The target is a DUF982 domain-containing protein from an unclassified Mesorhizobium, and the sequence used here may be just one domain of it. The site is a largely helical surface with adjoining loops, mixing nonpolar and polar side chains.

Target sequence: MSIMWWNGRVPVRGDRVGIIEMVGDVQKASQKLLGWNLGGPRWAQAVQACMEALEGRITPDEARDAFREAAAEQGMYLPNLAVSPQVTLQ

The starting design, a 67-residue minibinder: SGPLTAEEQAKLVGSLTRLFAYWRGNPATLRDILRQFQQIHGDPDFTARRRRRAKKMIDAVKAVLAQ

This is the structural model for those sequences.
């Protein structure tokens, strides 16, 4: 299977305290979503978005945006570590 | 922000089923997911509802791994 890379990385809390994961693709994002404590609309949207991206119906970047929202909803997103290709831009 | 409708819940269940099937070709990843659900299930710091849901996810992942 081909990895569906998106632009940039989404920093989230890892499986253990103090571990940070930089999520950069649809496949890793779907793995993280399945392992989280679920509930809530943003999580549901991200599951659907990742499936749509895997089916080729939306772009990986669209799935990234949905995943970021789910990570924030779950308290897993680390926005101070967020990096874009243009991280030095004001 | 309210609870999901019955239609939205059915779509979510379908998406979850496809995600587990997609990962069947990567059993190491499914075993890591299983371990995470097992940690939730065995941890009294989670609500009973979350622990029951974790149990359902454990069963679903094990069924996929048994194929």
């Amino acid at each position: 299977m081909s990895i569906m890379w998106w632009n940039g990385r989404v920093p989230v809390r890892g499986d253990r305290v103090g571990i940070i994961e930089m999520v950069g693709d649809v496949q890793k994002a779907s793995q993280k979503l399945l392992g989280w404590n679920l509930g809530g609309p943003r999580w549901a949207q991200a599951v659907q978005a990742c499936m749509e991206a895997l089916e080729g119906r939306i772009t990986p970047d669209e799935a990234r945006d949905a995943f970021r929202e789910a990570a924030a909803e779950q308290g897993m997103y680390l926005p101070n570590l967020a990096v874009s290709p243009q991280v030095t831009l004001q | 922000s309210g609870p999901l409708t019955a239609e939205e819940q059915a779509k979510l269940v379908g998406s979850l089923t496809r995600l587990f099937a997609y990962w069947r070709g990567n059993p190491a990843t499914l075993r890591d997911i299983l371990r995470q659900f097992q940690q939730i299930h065995g941890d009294p710091d989670f609500t009973a509802r979350r622990r029951r849901r974790a149990k359902k996810m454990i069963d679903a992942v094990k069924a996929v791994l048994a194929q």

All structures and binding outcomes here come from computational prediction, with nothing measured in the laboratory. Each trial makes one mutation in the current lead, the best design up to that point, and is compared with it.

## Trial 1: position 37

With isoleucine in place of Phe37, in the binder's second helix, the design outperforms the start in silico. The starting design has no reliable placement on the target, whereas this one settles with Ile37 just grazing the target's Leu34 and Gly35. Such light contact explains little, though a smaller side chain may let the helix sit more comfortably. The variant becomes the current lead.

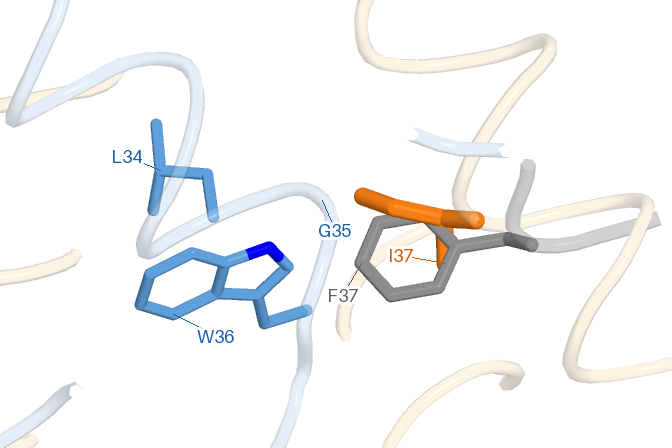
Isoleucine in place of Phe37 near the target's Leu34, Gly35 and Trp36, with the old side chain gray, the new one orange and target residues blue. Each close-up shows one of several predicted models, with close polar atoms joined by dashes; the text counts only contacts that most of the models share.

## Trial 2: position 15

Threonine in place of Ser15, in the first helix, performs about level with the current lead. Serine rests against the target's Gln48; threonine also hydrogen-bonds to it and reaches Val47 and Met51. Elsewhere, binder Leu4 leaves the target's Pro41 and Ala44, and binder Met57 leaves Leu34. Gains and losses may cancel, and serine stays.

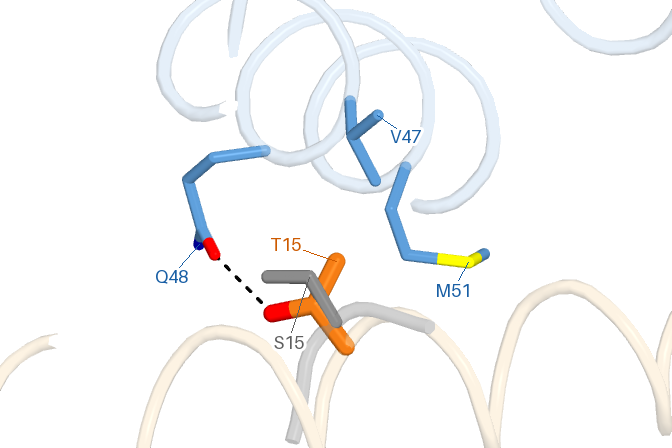
Threonine in place of Ser15, with the target's Val47, Gln48 and Met51.

## Trial 3: position 15

Phenylalanine in place of Ser15 underperforms by a wide margin in silico. The serine's contact with the target's Gln48 gives way to a complex that cannot be placed with confidence. Since threonine is tolerated, the likely problem is too little room for an aromatic ring.

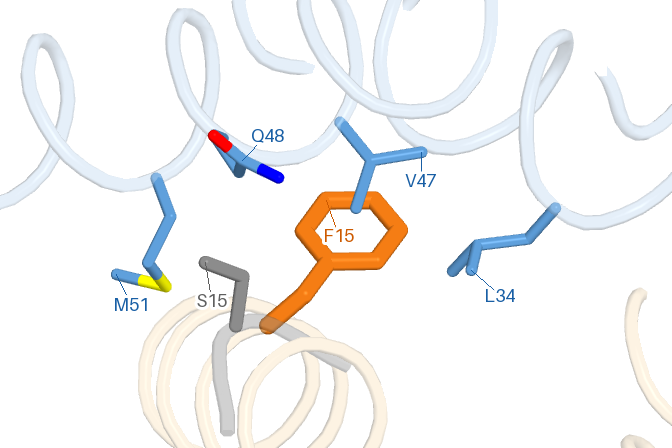
Phenylalanine in place of Ser15, overlaid on the earlier pose, with the target's Leu34, Val47, Gln48 and Met51.

## Trial 4: position 15

The design with leucine in place of Ser15 greatly underperforms the current lead. Again, a pose with serine against the target's Gln48 is replaced by an uncertain one. Together, these substitutions suggest that the position needs a small side chain, perhaps with a hydroxyl group, despite the nonpolar target residues nearby.

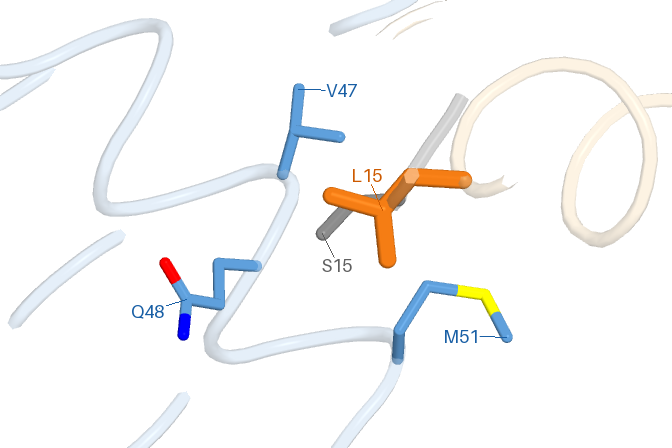
Leucine in place of Ser15, with the target's Val47, Gln48 and Met51.

## Trial 5: position 20

Putting asparagine in place of Phe20, in the first helix, yields a design that badly underperforms in silico. Phenylalanine lies against the target's Leu34, and without it no dependable pose emerges. A short polar amide is a poor partner for leucine, and the ring may also support the binder's own fold. Phe20 remains.

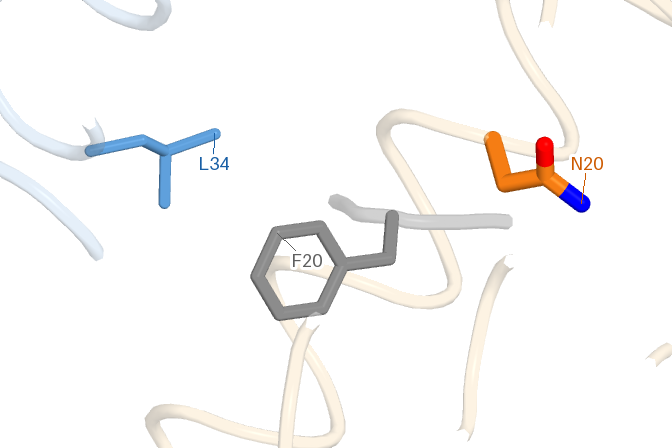
Asparagine in place of Phe20, overlaid on the earlier pose, with the target's Leu34.

## Trial 6: position 53

Glutamine in place of Arg53, in the third helix, underperforms the current lead. Arginine hydrogen-bonds to the backbone of the target's Leu38, while glutamine makes no lasting contact, probably because it is too short. Binder Leu4 also loses touch with the target's Pro41. Arginine is kept.

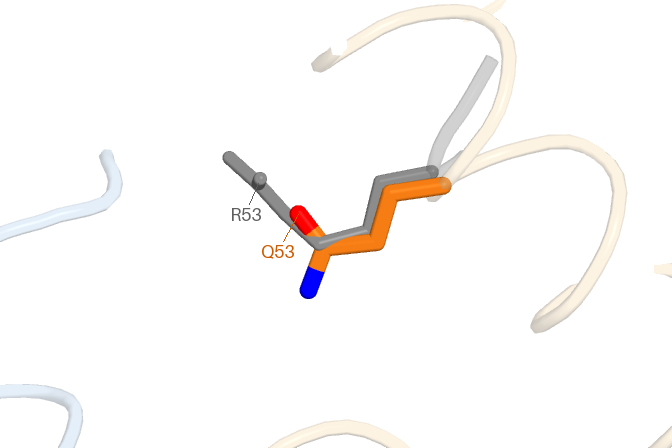
Glutamine in place of Arg53, with the old binder overlaid on the new pose and no target residue near enough to draw.

## Trial 7: position 1

Lysine in place of Ser1, at the binder's N-terminus, makes little difference in silico. Serine touches the target's Pro41 and Glu73 and hydrogen-bonds to the latter. Lysine only brushes Pro41 and forms no salt bridge, while binder Trp23 picks up the target's Met1. Chain ends are often mobile, which may make their contacts dispensable. The current lead stands.

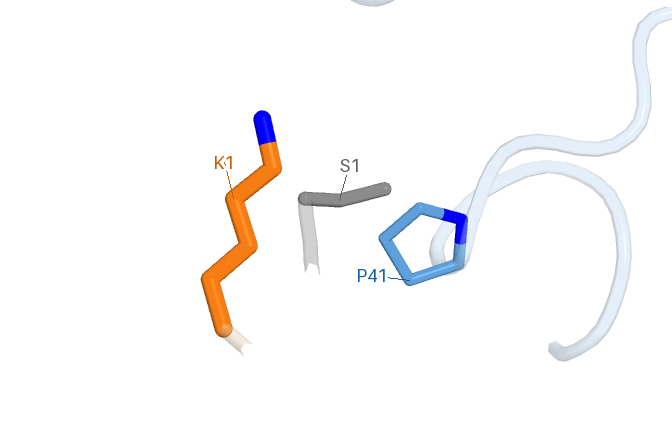
Lysine in place of Ser1, with the old binder overlaid on the new pose, near the target's Pro41.

## Trial 8: position 12

With serine in place of Leu12, in the first helix, the design underperforms. Leucine nestles against the target's Trp43, Ala44 and Val47, but the serine variant has no trustworthy pose. Serine is probably too small and polar to cover this hydrophobic patch, so leucine stays.

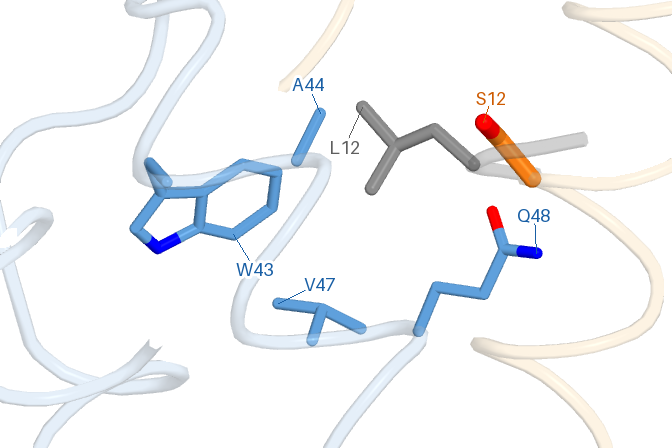
Serine in place of Leu12, with the target's Trp43, Ala44, Val47 and Gln48.

## Trial 9: position 23

Tyrosine in place of Trp23, in the first helix, outperforms the current lead in silico. Tryptophan leans on the target's Gln27 and Gln31 and hydrogen-bonds to Ser30. Tyrosine retains the Ser30 bond and Gln31 packing, and adds hydrogen bonds to Gln31 and the Gln27 backbone. Its hydroxyl can both donate and accept, which plausibly suits this polar patch. Binder Gln36 also bonds to the target's Lys32, and the backbone of binder Arg53 to Asn37. Tyr23 is carried forward.

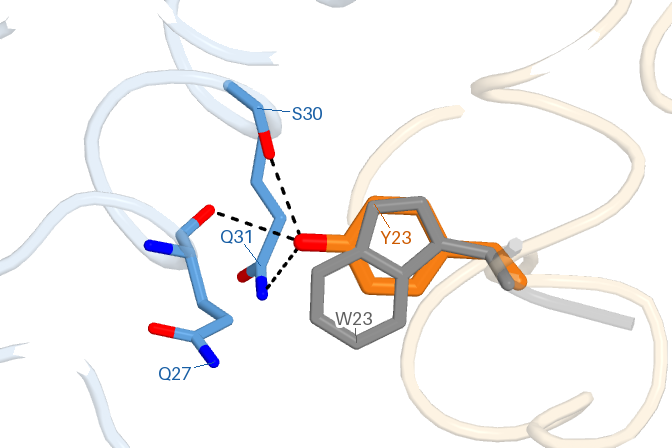
Tyrosine in place of Trp23, with the target's Gln27, Ser30 and Gln31.

## Trial 10: position 46

Alanine in place of Phe46, in a binder loop, strongly outperforms the current lead. Phenylalanine contacts the target's Leu38, whereas alanine has no steady partner. Binder Ile40 now meets the target's Asn37, and binder Arg50 and Arg53 hydrogen-bond to that residue's backbone. The bonds gained by Gln36 and the Arg53 backbone in the previous trial disappear, as does Arg50's packing against Leu38. Removing the ring may let the binder settle better along the target's loop. Ala46 joins the current lead.

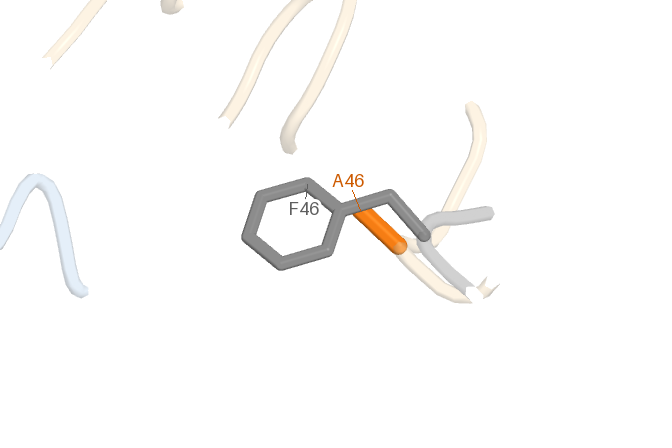
Alanine in place of Phe46, with the old binder overlaid on the new pose and no target residue within drawing range.

## Trial 11: position 50

A design with isoleucine in place of Arg50, in the third helix, outperforms by a large margin in silico. Arginine hydrogen-bonds to the backbone of the target's Trp36 and Asn37; isoleucine makes no persistent contact, and the pose shifts. Binder Leu4 gains the target's Gly40, Thr29 bonds to its Gln31, and Asp32 meets its Leu34. Meanwhile, binder Ser15 and Leu16 leave the target's Val47, and Leu16 also leaves Trp43. The benefit seems to come indirectly, through the new placement. Ile50 is retained.

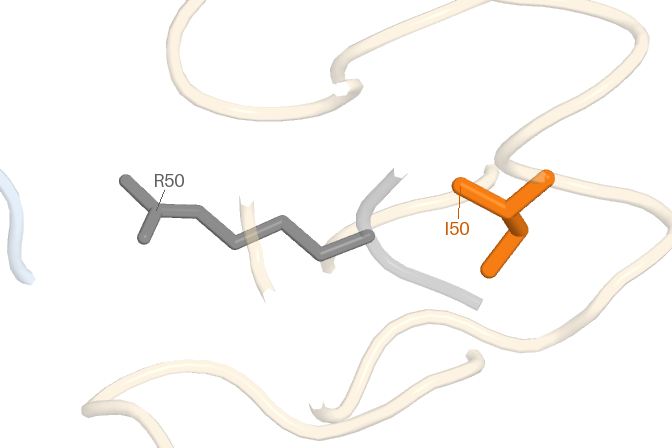
Isoleucine in place of Arg50, with the old binder overlaid on the new pose and no target residue close enough to show.

## Trial 12: position 29

Valine in place of Thr29, in the second helix, roughly matches the current lead. Threonine's hydrogen bond to the target's Gln31 becomes a packing contact. Valine has nearly the same shape without the hydroxyl, so that bond appears optional. Threonine stays.

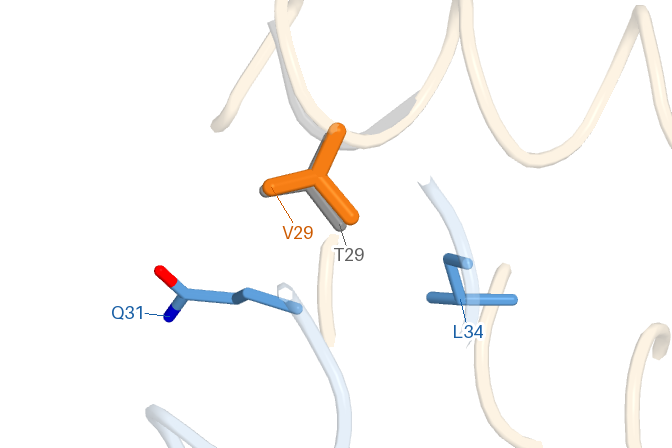
Valine in place of Thr29, with the target's Gln31 and Leu34.

## Trial 13: position 18

Performance holds about steady with serine in place of Arg18, in the first helix. Both touch the target's Met51, as binder Ser15 now does too. Arginine forms a salt bridge with the target's Glu55 but also lies near its positively charged Arg57, so serine may remove attraction and repulsion together. The mutation is not kept.

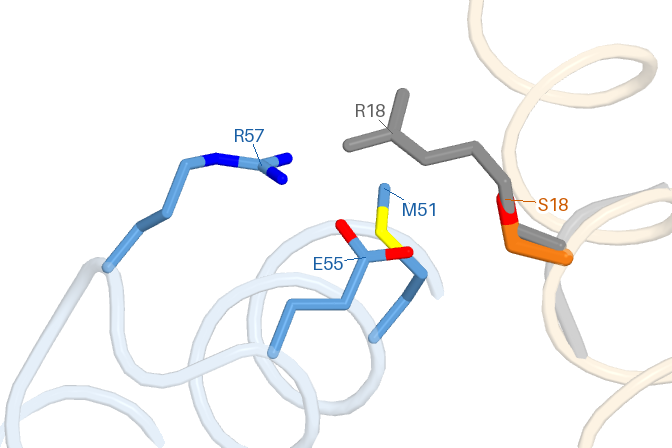
Serine in place of Arg18, with the target's Met51, Glu55 and Arg57.

## Trial 14: position 23

Tryptophan in place of Tyr23 comes out about even in silico. Both rings pack against the target's Gln31 and bond to Ser30, while tryptophan trades the Gln27 backbone bond for packing on that residue. Tyrosine's earlier advantage thus seems to depend on context: the binder has since changed and shifted, and tyrosine has lost its Gln31 hydrogen bond. Tyr23 remains.

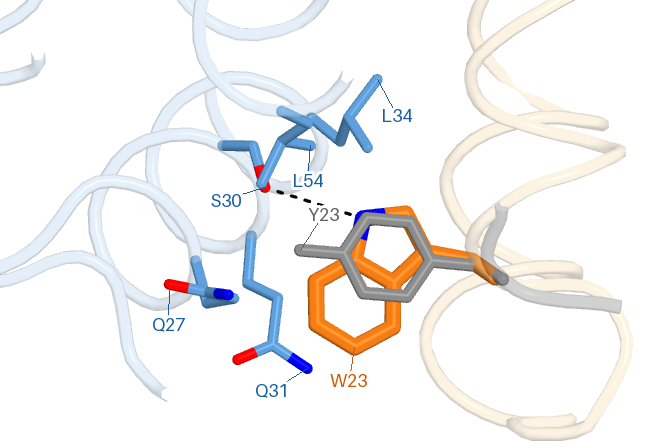
Tryptophan in place of Tyr23, with the target's Gln27, Ser30, Gln31, Leu34 and Leu54.

## Trial 15: position 8

Glutamine in place of Glu8, in the first helix, neither outperforms nor underperforms appreciably. Either residue only skims the target's Pro41, so charge probably matters little here. Binder Leu19 loses contact with the target's Leu34 at no evident cost. Glutamate stays.

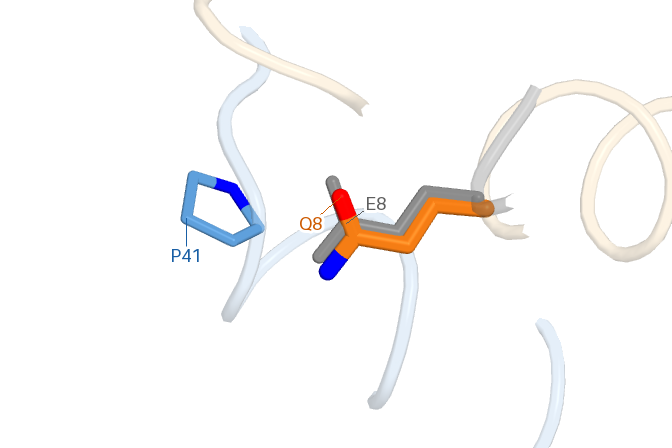
Glutamine in place of Glu8, with the target's Pro41.

## Trial 16: position 29

Serine in place of Thr29 is on a par with the current lead. The hydrogen bond to the target's Gln31 fades to a faint touch, while binder Tyr23 gains packing on Leu34. As with valine, the bond looks expendable. Threonine is kept.

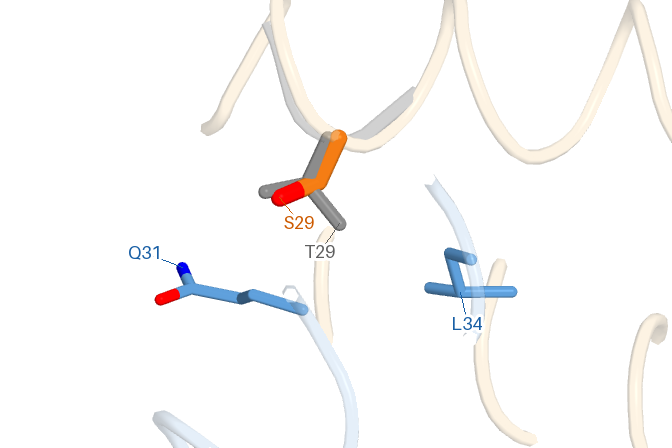
Serine in place of Thr29, with the target's Gln31 and Leu34.

## What the target wants

The best design is the one from trial 11, carrying Tyr23, Ile37, Ala46 and Ile50. It far outperforms the start in silico and has a confidently predicted interface.

Final sequence: SGPLTAEEQAKLVGSLTRLFAYYRGNPATLRDILRQIQQIHGDPDATARIRRRAKKMIDAVKAVLAQ

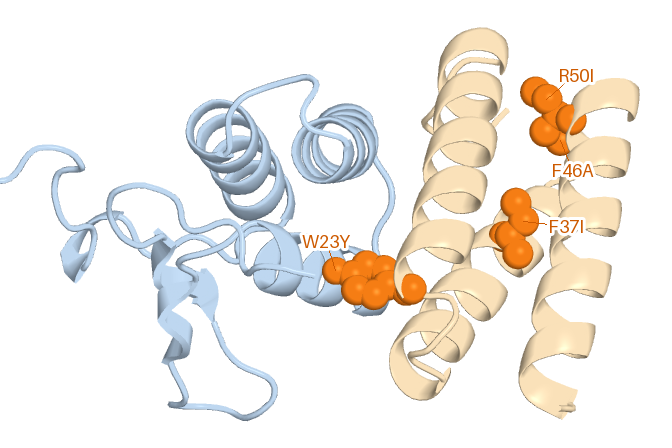
The final complex, with the target pale blue, the binder pale orange and side chains that differ from the start as orange spheres.

The predictions favor hydrophobic side chains along the binder's first helix: Leu12 against the target's Trp43 and Val47, and Leu19 against its Leu34 and Met51. Between them, position 15 does best with serine or threonine facing the target's Gln48. Position 23 suits an aromatic that can hydrogen-bond to the target's Ser30, with neighboring Tyr22 meeting its Gln27 and Leu54.

In the second helix, binder Asp32 and Ile33 lie against the target's Leu34, while binder Arg35 and Gln36 hydrogen-bond to the target's backbone from Leu34 to Trp36. These residues, like Leu4, Leu19 and Tyr22, are never mutated, so their importance is inferred from the model alone. Positions 1, 8, 18 and 29 tolerate the substitutions tried.

The predictions argue against bulk at position 15 and small polar residues at 12 or 20. They favor Arg53 over glutamine, although Arg53 and Phe20 are tested only before the pose shifts and lie outside the final contacts. They also favor isoleucine over phenylalanine at 37, alanine over phenylalanine at 46 and isoleucine over arginine at 50. The last two give up direct contacts yet bring the largest gains, suggesting that how the whole binder sits can matter more than any single bond.